# Designing a minibinder against Na(+)-translocating NADH-quinone reductase subunit F

The target, bacterial Na(+)-translocating NADH-quinone reductase subunit F: METKSTMTREEIHDFGVQIVYEEMVKEGYEILGANPSPAVTPQIVARKNGKLCFVVVRTDVYPNKGRLADDREFFYNLEHAERNNAVCYFAGIGICNAAATDAGDEAAMGVPVRDAGFYVDFDGLKVMTTLDRAGAANGSGQPG

The starting minibinder: MKKKFKVKSSKGEFDVEVEYIPDPENPSRGDGEVYVTLVDSKGKENKYLLGPTPNAKEKFKRFVESEAEEFIDIVYP

Here is the predicted structure of the unmutated complex.
Amino acid sequence: METKSTMTREEIHDFGVQIVYEEMVKEGYEILGANPSPAVTPQIVARKNGKLCFVVVRTDVYPNKGRLADDREFFYNLEHAERNNAVCYFAGIGICNAAATDAGDEAAMGVPVRDAGFYVDFDGLKVMTTLDRAGAANGSGQPG
Amino acid sequence: MKKKFKVKSSKGEFDVEVEYIPDPENPSRGDGEVYVTLVDSKGKENKYLLGPTPNAKEKFKRFVESEAEEFIDIVYP
Repeated sequence: METKSTMTREEIHDFGVQIVYEEMVKEGYEILGANPSPAVTPQIVARKNGKLCFVVVRTDVYPNKGRLADDREFFYNLEHAERNNAVCYFAGIGICNAAATDAGDEAAMGVPVRDAGFYVDFDGLKVMTTLDRAGAANGSGQPG
Repeated sequence: MKKKFKVKSSKGEFDVEVEYIPDPENPSRGDGEVYVTLVDSKGKENKYLLGPTPNAKEKFKRFVESEAEEFIDIVYP
């Protein structure tokens, strides 16, 4: 397979969700369903020990890692999970072109290519809770 | 393997297509993937990969028989 093509943004997001999906299956979660689209929330709905879990997945390419855009997105997803009596998790995924990395080609590291290999930056599921925002009160608070 | 049907849920009426794609290396074991495509009353399409438990073939069967409404009620935004 000598000819390879650049992955689209949609394919990169799908891959990120697939990574989280497979890790959760390996850890014993019962997956109800997964939708990789970042326009849908959550990306993964699962159950473990009778508890419903919503997982918000964001994916990006080197040098970036998937992140929630702002506090509005954070609280929207957390409140949605709480309305459903679900624990809300965040999973941030970073994807890097492995062949480019091995070759020292920094310009290509953030351009994943099908079948070229990947390095994945994923630190596991992180529980989303309002306690993580305790420091937000030290700002002016004017815009909200 | 595909099945198409309509489901009425608390979130409206959906056209549902469920597809079981067997693992080409071991198709007789029921391994593989199950995809669900939902089309709402406004024509908006969403596609989901279902969990593999107990296996893809059995998940396909159970989803078609009894799980689609609950799935929509929980998973559809």

All structures and binding outcomes here are computed predictions, not measurements.

## 1. Tyr48 to Arg, Phe71 to Ile

Problem: Binder Tyr48 rests against target Ala34 and Asn35, while Phe71 grazes target Leu32 and Gly33. What happens when they become Arg and Ile?

Solution: Predicted affinity falls sharply, and the starting design remains the incumbent. No reliable binding mode emerges. Flat aromatic rings may suit this stretch of small target residues, but either mutation could be responsible.

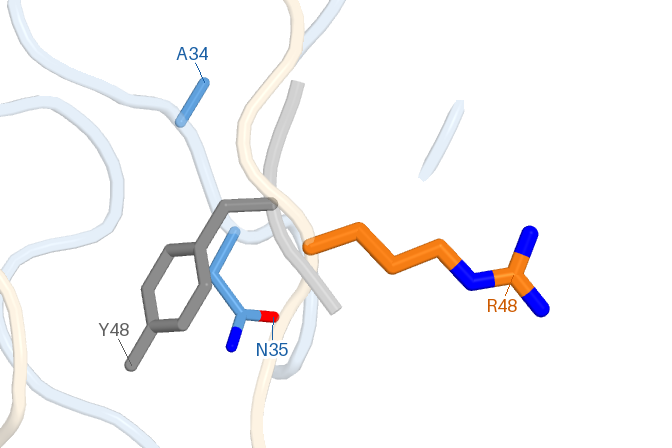
Tyr48 to Arg, overlaid on the earlier pose near Ala34 and Asn35, with the old side chain gray, the new one orange and target residues blue. Each close-up shows one of several predicted models, with close polar atoms joined by dashes; the description keeps to bonds found in a majority of the models.

## 2. Ser9 to Thr, Ile74 to Tyr

Problem: Binder Ser9 makes no lasting target contact; Ile74, on helix 2, touches target Leu32 and Leu52. How do Thr9 and Tyr74 compare?

Solution: The variant is predicted to bind more tightly and becomes the incumbent. Tyr74 lies against target Val45, Leu52, Phe54 and Asn84, with a backbone-mediated hydrogen bond to target His80. Elsewhere, binder Lys59, Phe71 and Pro77 gain contacts, while Leu49, Gly51 and Val75 lose some. The larger ring plausibly fills a hydrophobic patch, although Thr9, still out of contact, is not tested separately.

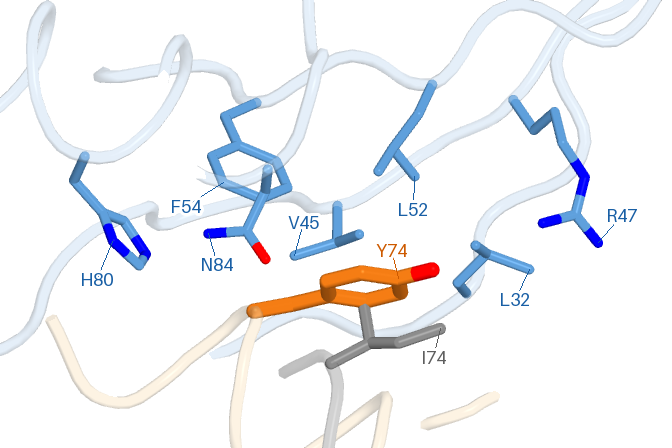
Ile74 to Tyr among target Leu32, Val45, Leu52, Phe54, His80 and Asn84.

## 3. Lys47 to Leu, Val75 to Leu

Problem: Binder Lys47 hydrogen-bonds to target Asn35 through backbone, and Val75 brushes target Thr41, Pro42, Val45 and His80. What does leucine do at both positions?

Solution: The pair is predicted to be strongly deleterious and is dropped. The binder has no dependable placement. Leu75 might crowd its neighbours, or Leu47 might unsettle strand 4.

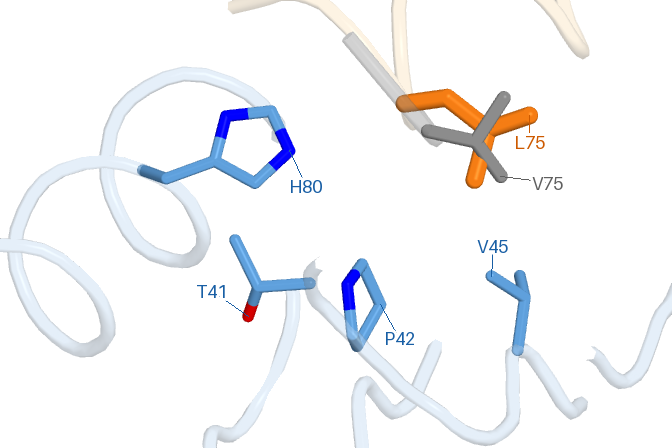
Val75 to Leu, overlaid on the earlier pose near target Thr41, Pro42, Val45 and His80.

## 4. Lys47 to Gln, Phe71 to Trp

Problem: Binder Lys47 has its backbone link to target Asn35, and Phe71 now covers target Gly33. What follows from Gln47 with Trp71?

Solution: The variant ranks far lower and is discarded. Its docking is uncertain. Glycine lets a ring approach the target backbone closely, and tryptophan may be too bulky there, though Gln47 could also matter.

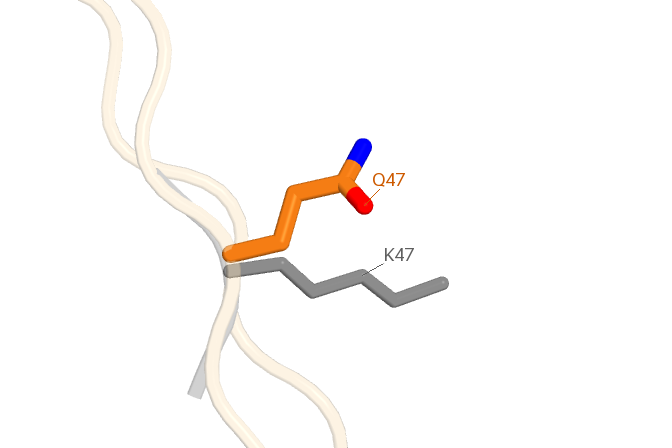
Lys47 to Gln, overlaid on the earlier pose, with no target residue close enough to draw.

## 5. Asn46 to Leu, Phe71 to Val

Problem: Binder Asn46 skims target Asn35 and Val40, while Phe71 sits over target Gly33. How do Leu46 and Val71 fare?

Solution: Predicted affinity drops steeply, so the incumbent stays. No convincing complex forms. Replacements for Phe71 both smaller and larger now accompany losses, suggesting a specific fit, though each comes with another mutation.

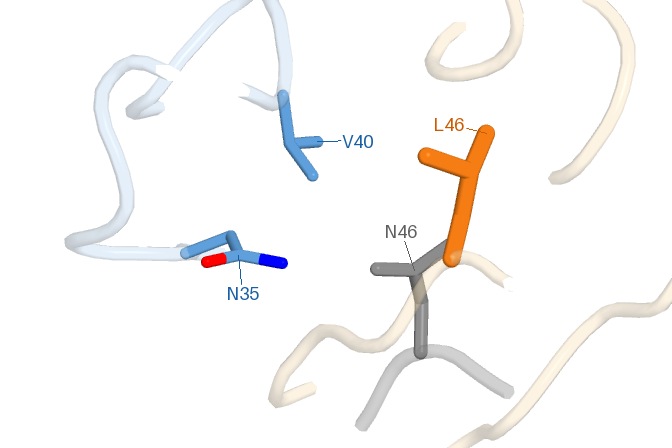
Asn46 to Leu beside target Asn35 and Val40.

## 6. Tyr74 to Ile, Val75 to Ile

Problem: Binder Tyr74 occupies the patch around target Leu52 and Phe54, and Val75 lightly touches target Val45 and its surroundings. What if both become isoleucine?

Solution: This is predicted to destabilize the complex greatly and is not kept. The binder's position is unresolved. Losing the ring probably hurts, but the starting design docks with Ile74, so Ile75 may contribute.

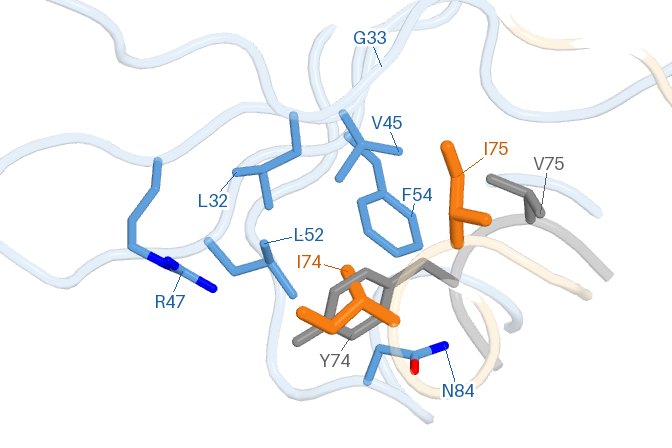
Tyr74 to Ile and Val75 to Ile near target Leu32, Val45, Leu52 and Phe54.

## 7. Leu49 to Glu

Problem: Binder Leu49, on strand 4, shares a main-chain hydrogen bond with target Ala34. What does glutamate do here?

Solution: Predicted affinity rises, making this the incumbent. Glu49 keeps that bond and adds one to target Tyr21. Binder Leu50 meets target Leu32, and Gly51 regains its main-chain bond to target Ile31. A carboxylate can accept a hydrogen bond from tyrosine's hydroxyl, as leucine cannot, which likely steadies the strand.

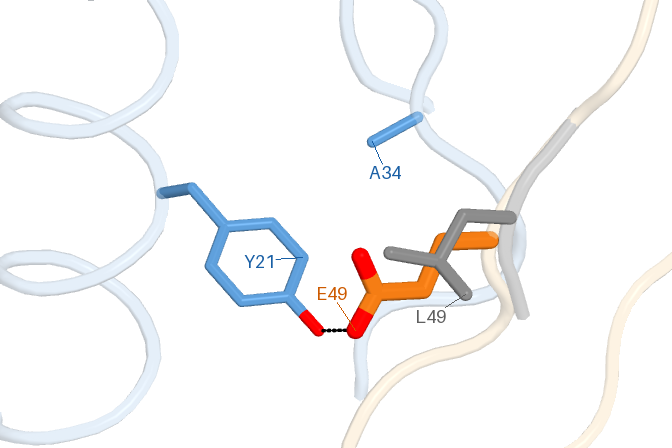
Leu49 to Glu with target Tyr21 and Ala34.

## 8. Val75 to Phe, Pro77 to Glu

Problem: Binder Val75 remains in light contact around target Val45; Pro77 leans on target Thr41, Tyr76 and His80. What comes of Phe75 with Glu77?

Solution: The variant is predicted to bind much more weakly and is set aside. Phe75 reaches target Gly33, Pro42 and Val45, but Glu77 retains only target Tyr76. The added bulk may displace helix 2, or proline's lost contacts may outweigh the new ones.

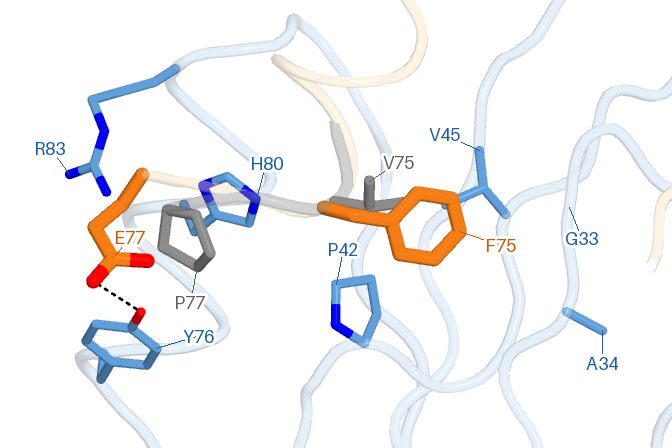
Val75 to Phe and Pro77 to Glu near target Gly33, Pro42, Val45, Tyr76 and His80.

## 9. Asn55 to Gly

Problem: Binder Asn55 lies in a loop without persistent target contact. What is the effect of glycine?

Solution: The mutation is predicted to be neutral, and the incumbent stands. Gly55 also stays clear of the target, consistent with a tolerant position.

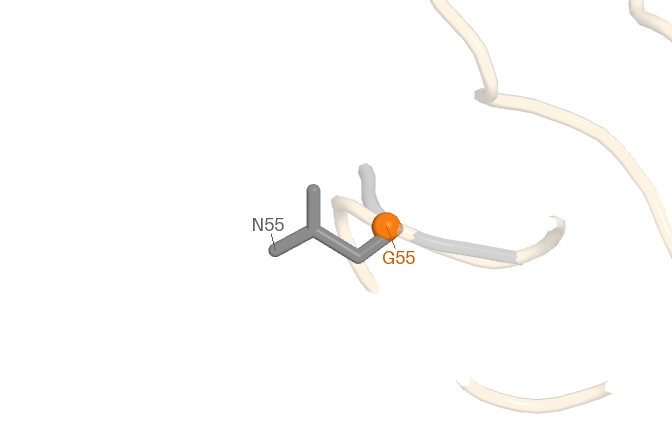
Asn55 to Gly, with no target residue within drawing range.

## 10. Asn46 to Gln, Tyr48 to Leu

Problem: Binder Asn46 grazes target Asn35 and Val40, and Tyr48 rests on target Ala34 and Asn35. How do Gln46 and Leu48 compare?

Solution: The variant ranks about level and is not adopted. It docks differently, with Leu48 against target Val127 and Gln46 out of contact. The tie therefore does not show that leucine can replace Tyr48 at the original site.

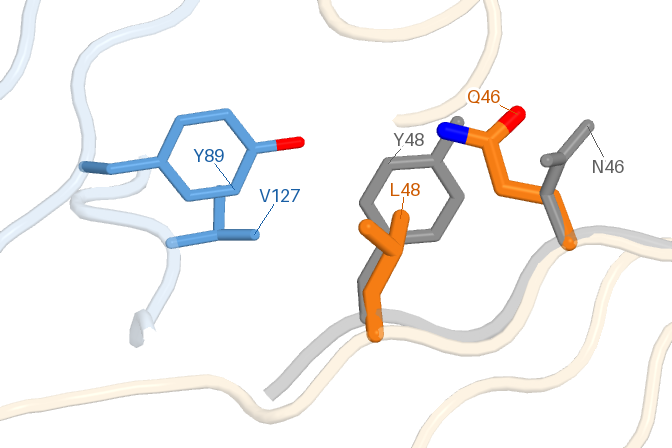
Tyr48 to Leu and Asn46 to Gln, with the earlier binder overlaid and target Tyr89 and Val127 drawn.

## 11. Asn46 to Phe, Tyr74 to Leu

Problem: Binder Asn46 borders target Asn35 and Val40, while Tyr74 spans target Val45, Leu52, Phe54 and Asn84. What do Phe46 and Leu74 bring?

Solution: A large fall in predicted affinity leaves the incumbent in place. No trustworthy arrangement appears. Leucine presumably lacks tyrosine's reach, though Phe46 may share the blame.

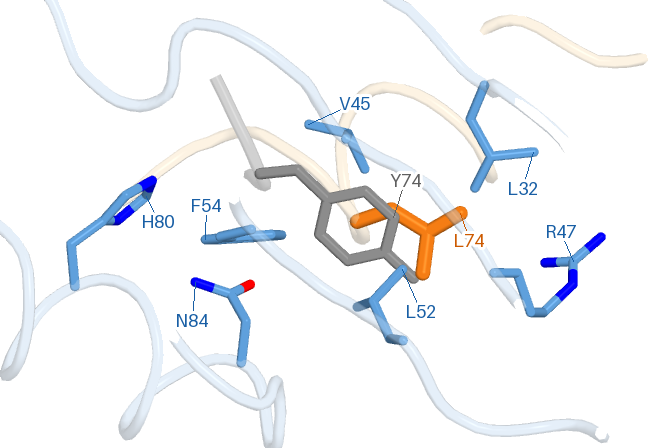
Tyr74 to Leu among target Val45, Leu52, Phe54, His80 and Asn84.

## 12. Arg62 to Tyr, Tyr74 to His

Problem: Binder Arg62, on helix 1, just reaches target Glu30, and Tyr74 fills its patch. What happens with Tyr62 and His74?

Solution: The variant ranks much lower and is dropped. The binder relocates, with Tyr62 against target Gly135 and His74 in a backbone-mediated hydrogen bond to target Lys51. Histidine may be too small and polar for the original patch, but its effect is not isolated.

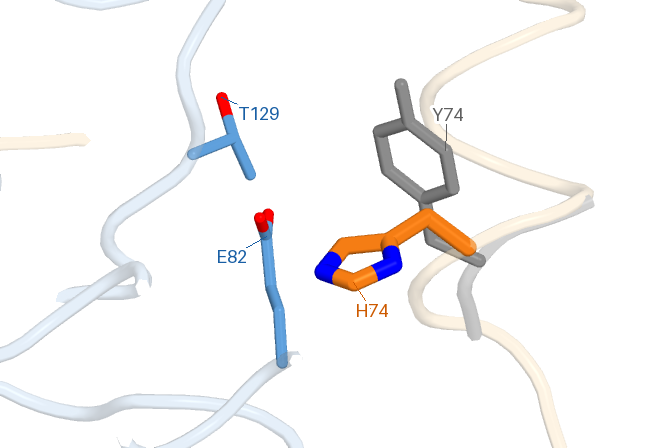
Tyr74 to His, with the earlier binder overlaid and target Glu82 and Thr129 drawn.

## 13. Asn46 to Tyr, Lys59 to Asn

Problem: Binder Asn46 skims target Asn35 and Val40. Lys59 forms a salt bridge with target Glu30 and hydrogen-bonds to target Ile31's backbone. How do Tyr46 and Asn59 fare?

Solution: Together they are predicted to be highly deleterious, and neither is kept. The binding mode becomes uncertain. Short, uncharged asparagine probably cannot replace lysine's interactions, and Tyr46 may add a cost.

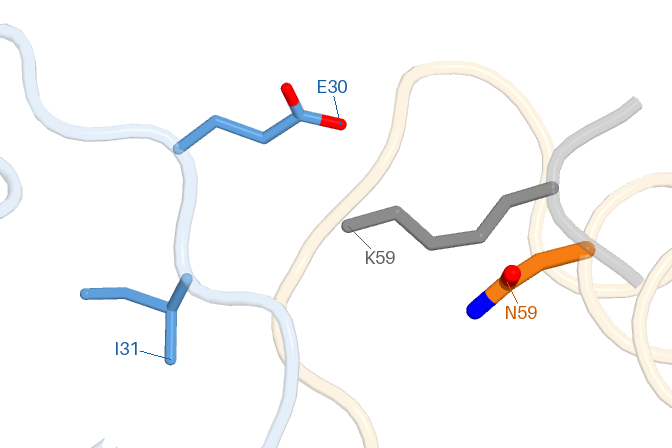
Lys59 to Asn beside target Glu30 and Ile31.

## 14. Pro27 to Ala, Asn55 to Gly

Problem: Binder Pro27 and Asn55 are loop residues without lasting target contacts. What if they become Ala and Gly?

Solution: The variant is predicted to bind more tightly and takes over as incumbent. Neither new residue engages the target, and binder Pro52 loses contact with target Tyr21, so contacts do not explain the gain. Since Gly55 alone is neutral, Ala27 or the combination seems responsible.

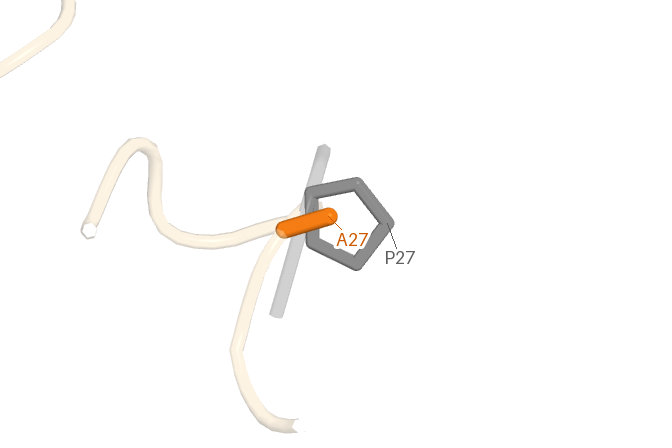
Pro27 to Ala, with no target residue near enough to show.

## 15. Pro52 to Lys, Arg62 to Glu

Problem: Binder Pro52 sits against target Val25. Arg62 now forms a salt bridge with target Glu30, though it is also near the like-charged target Arg47. What do Lys52 and Glu62 do?

Solution: Predicted affinity falls, and the incumbent holds. Lys52 only brushes target Tyr21, Glu62 disengages, and binder Gly51 loses its bond to target Ile31. Charge reversal beside target Glu30 and a looser loop could both contribute.

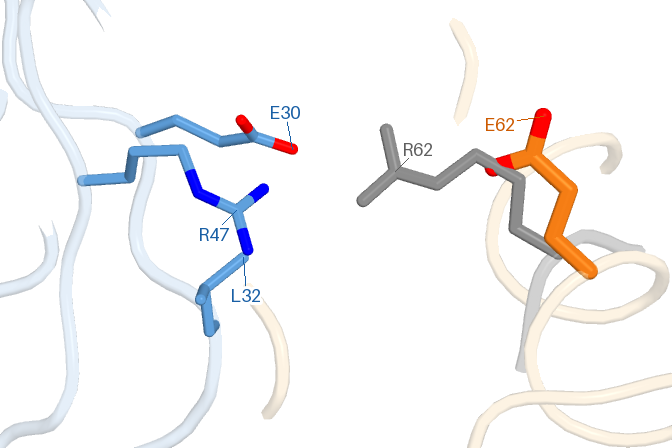
Arg62 to Glu near target Glu30, Leu32 and Arg47.

## 16. Glu49 to Phe, Tyr74 to Ile

Problem: Binder Glu49 hydrogen-bonds to target Tyr21 and Ala34, while Tyr74 lies against target Leu52 and Phe54. What results from Phe49 with Ile74?

Solution: The pair is predicted to destabilize the complex severely and is discarded. No credible docking remains, probably because both the carboxylate and the tyrosine ring are gone.

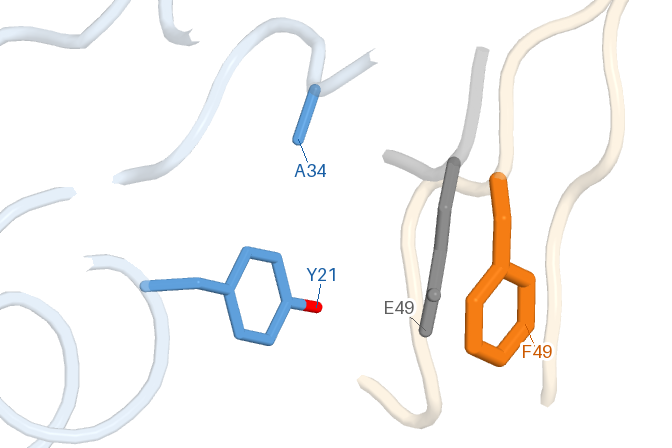
Glu49 to Phe, overlaid on the earlier pose near target Tyr21 and Ala34.

## What this target wants

Variant 14 is the best overall, ranking far above the start with a confidently predicted interface. It carries Thr9, Ala27, Glu49, Gly55 and Tyr74.

Its sequence: MKKKFKVKTSKGEFDVEVEYIPDPENASRGDGEVYVTLVDSKGKENKYELGPTPGAKEKFKRFVESEAEEFIDYVYP

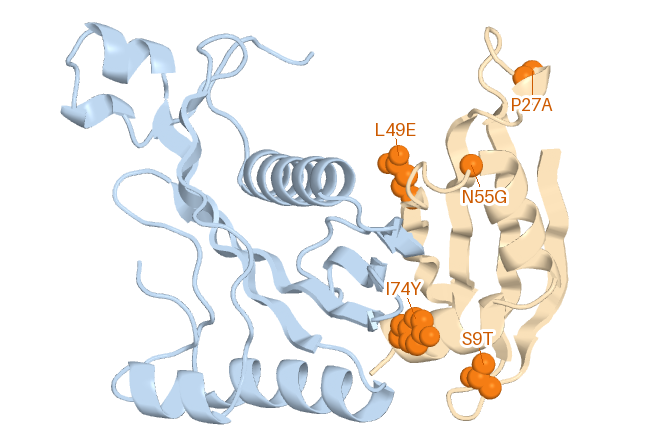
The final complex, with the target pale blue, the binder pale orange and side chains differing from the start as orange spheres.

The predictions favor backbone hydrogen bonds from binder Lys47, Glu49 and Gly51 to target Asn35, Ala34 and Ile31, with a side-chain acceptor at 49 for target Tyr21. They favor tyrosine at binder position 74, against target Val45, Leu52 and Phe54, and the flat rings of binder Tyr48 and Phe71 near target Gly33. Long, positive side chains at binder 59 and 62 suit target Ile31's backbone and Glu30, while binder Pro52 and Pro77 provide compact contacts with target Val25 and Tyr76.

The predictions disfavor smaller residues at binder 74, resizing Phe71, enlarging Val75, large hydrophobic residues at 46, and removing the positive charges at 47, 59 or 62. These cautions all come from paired mutations, so each is provisional.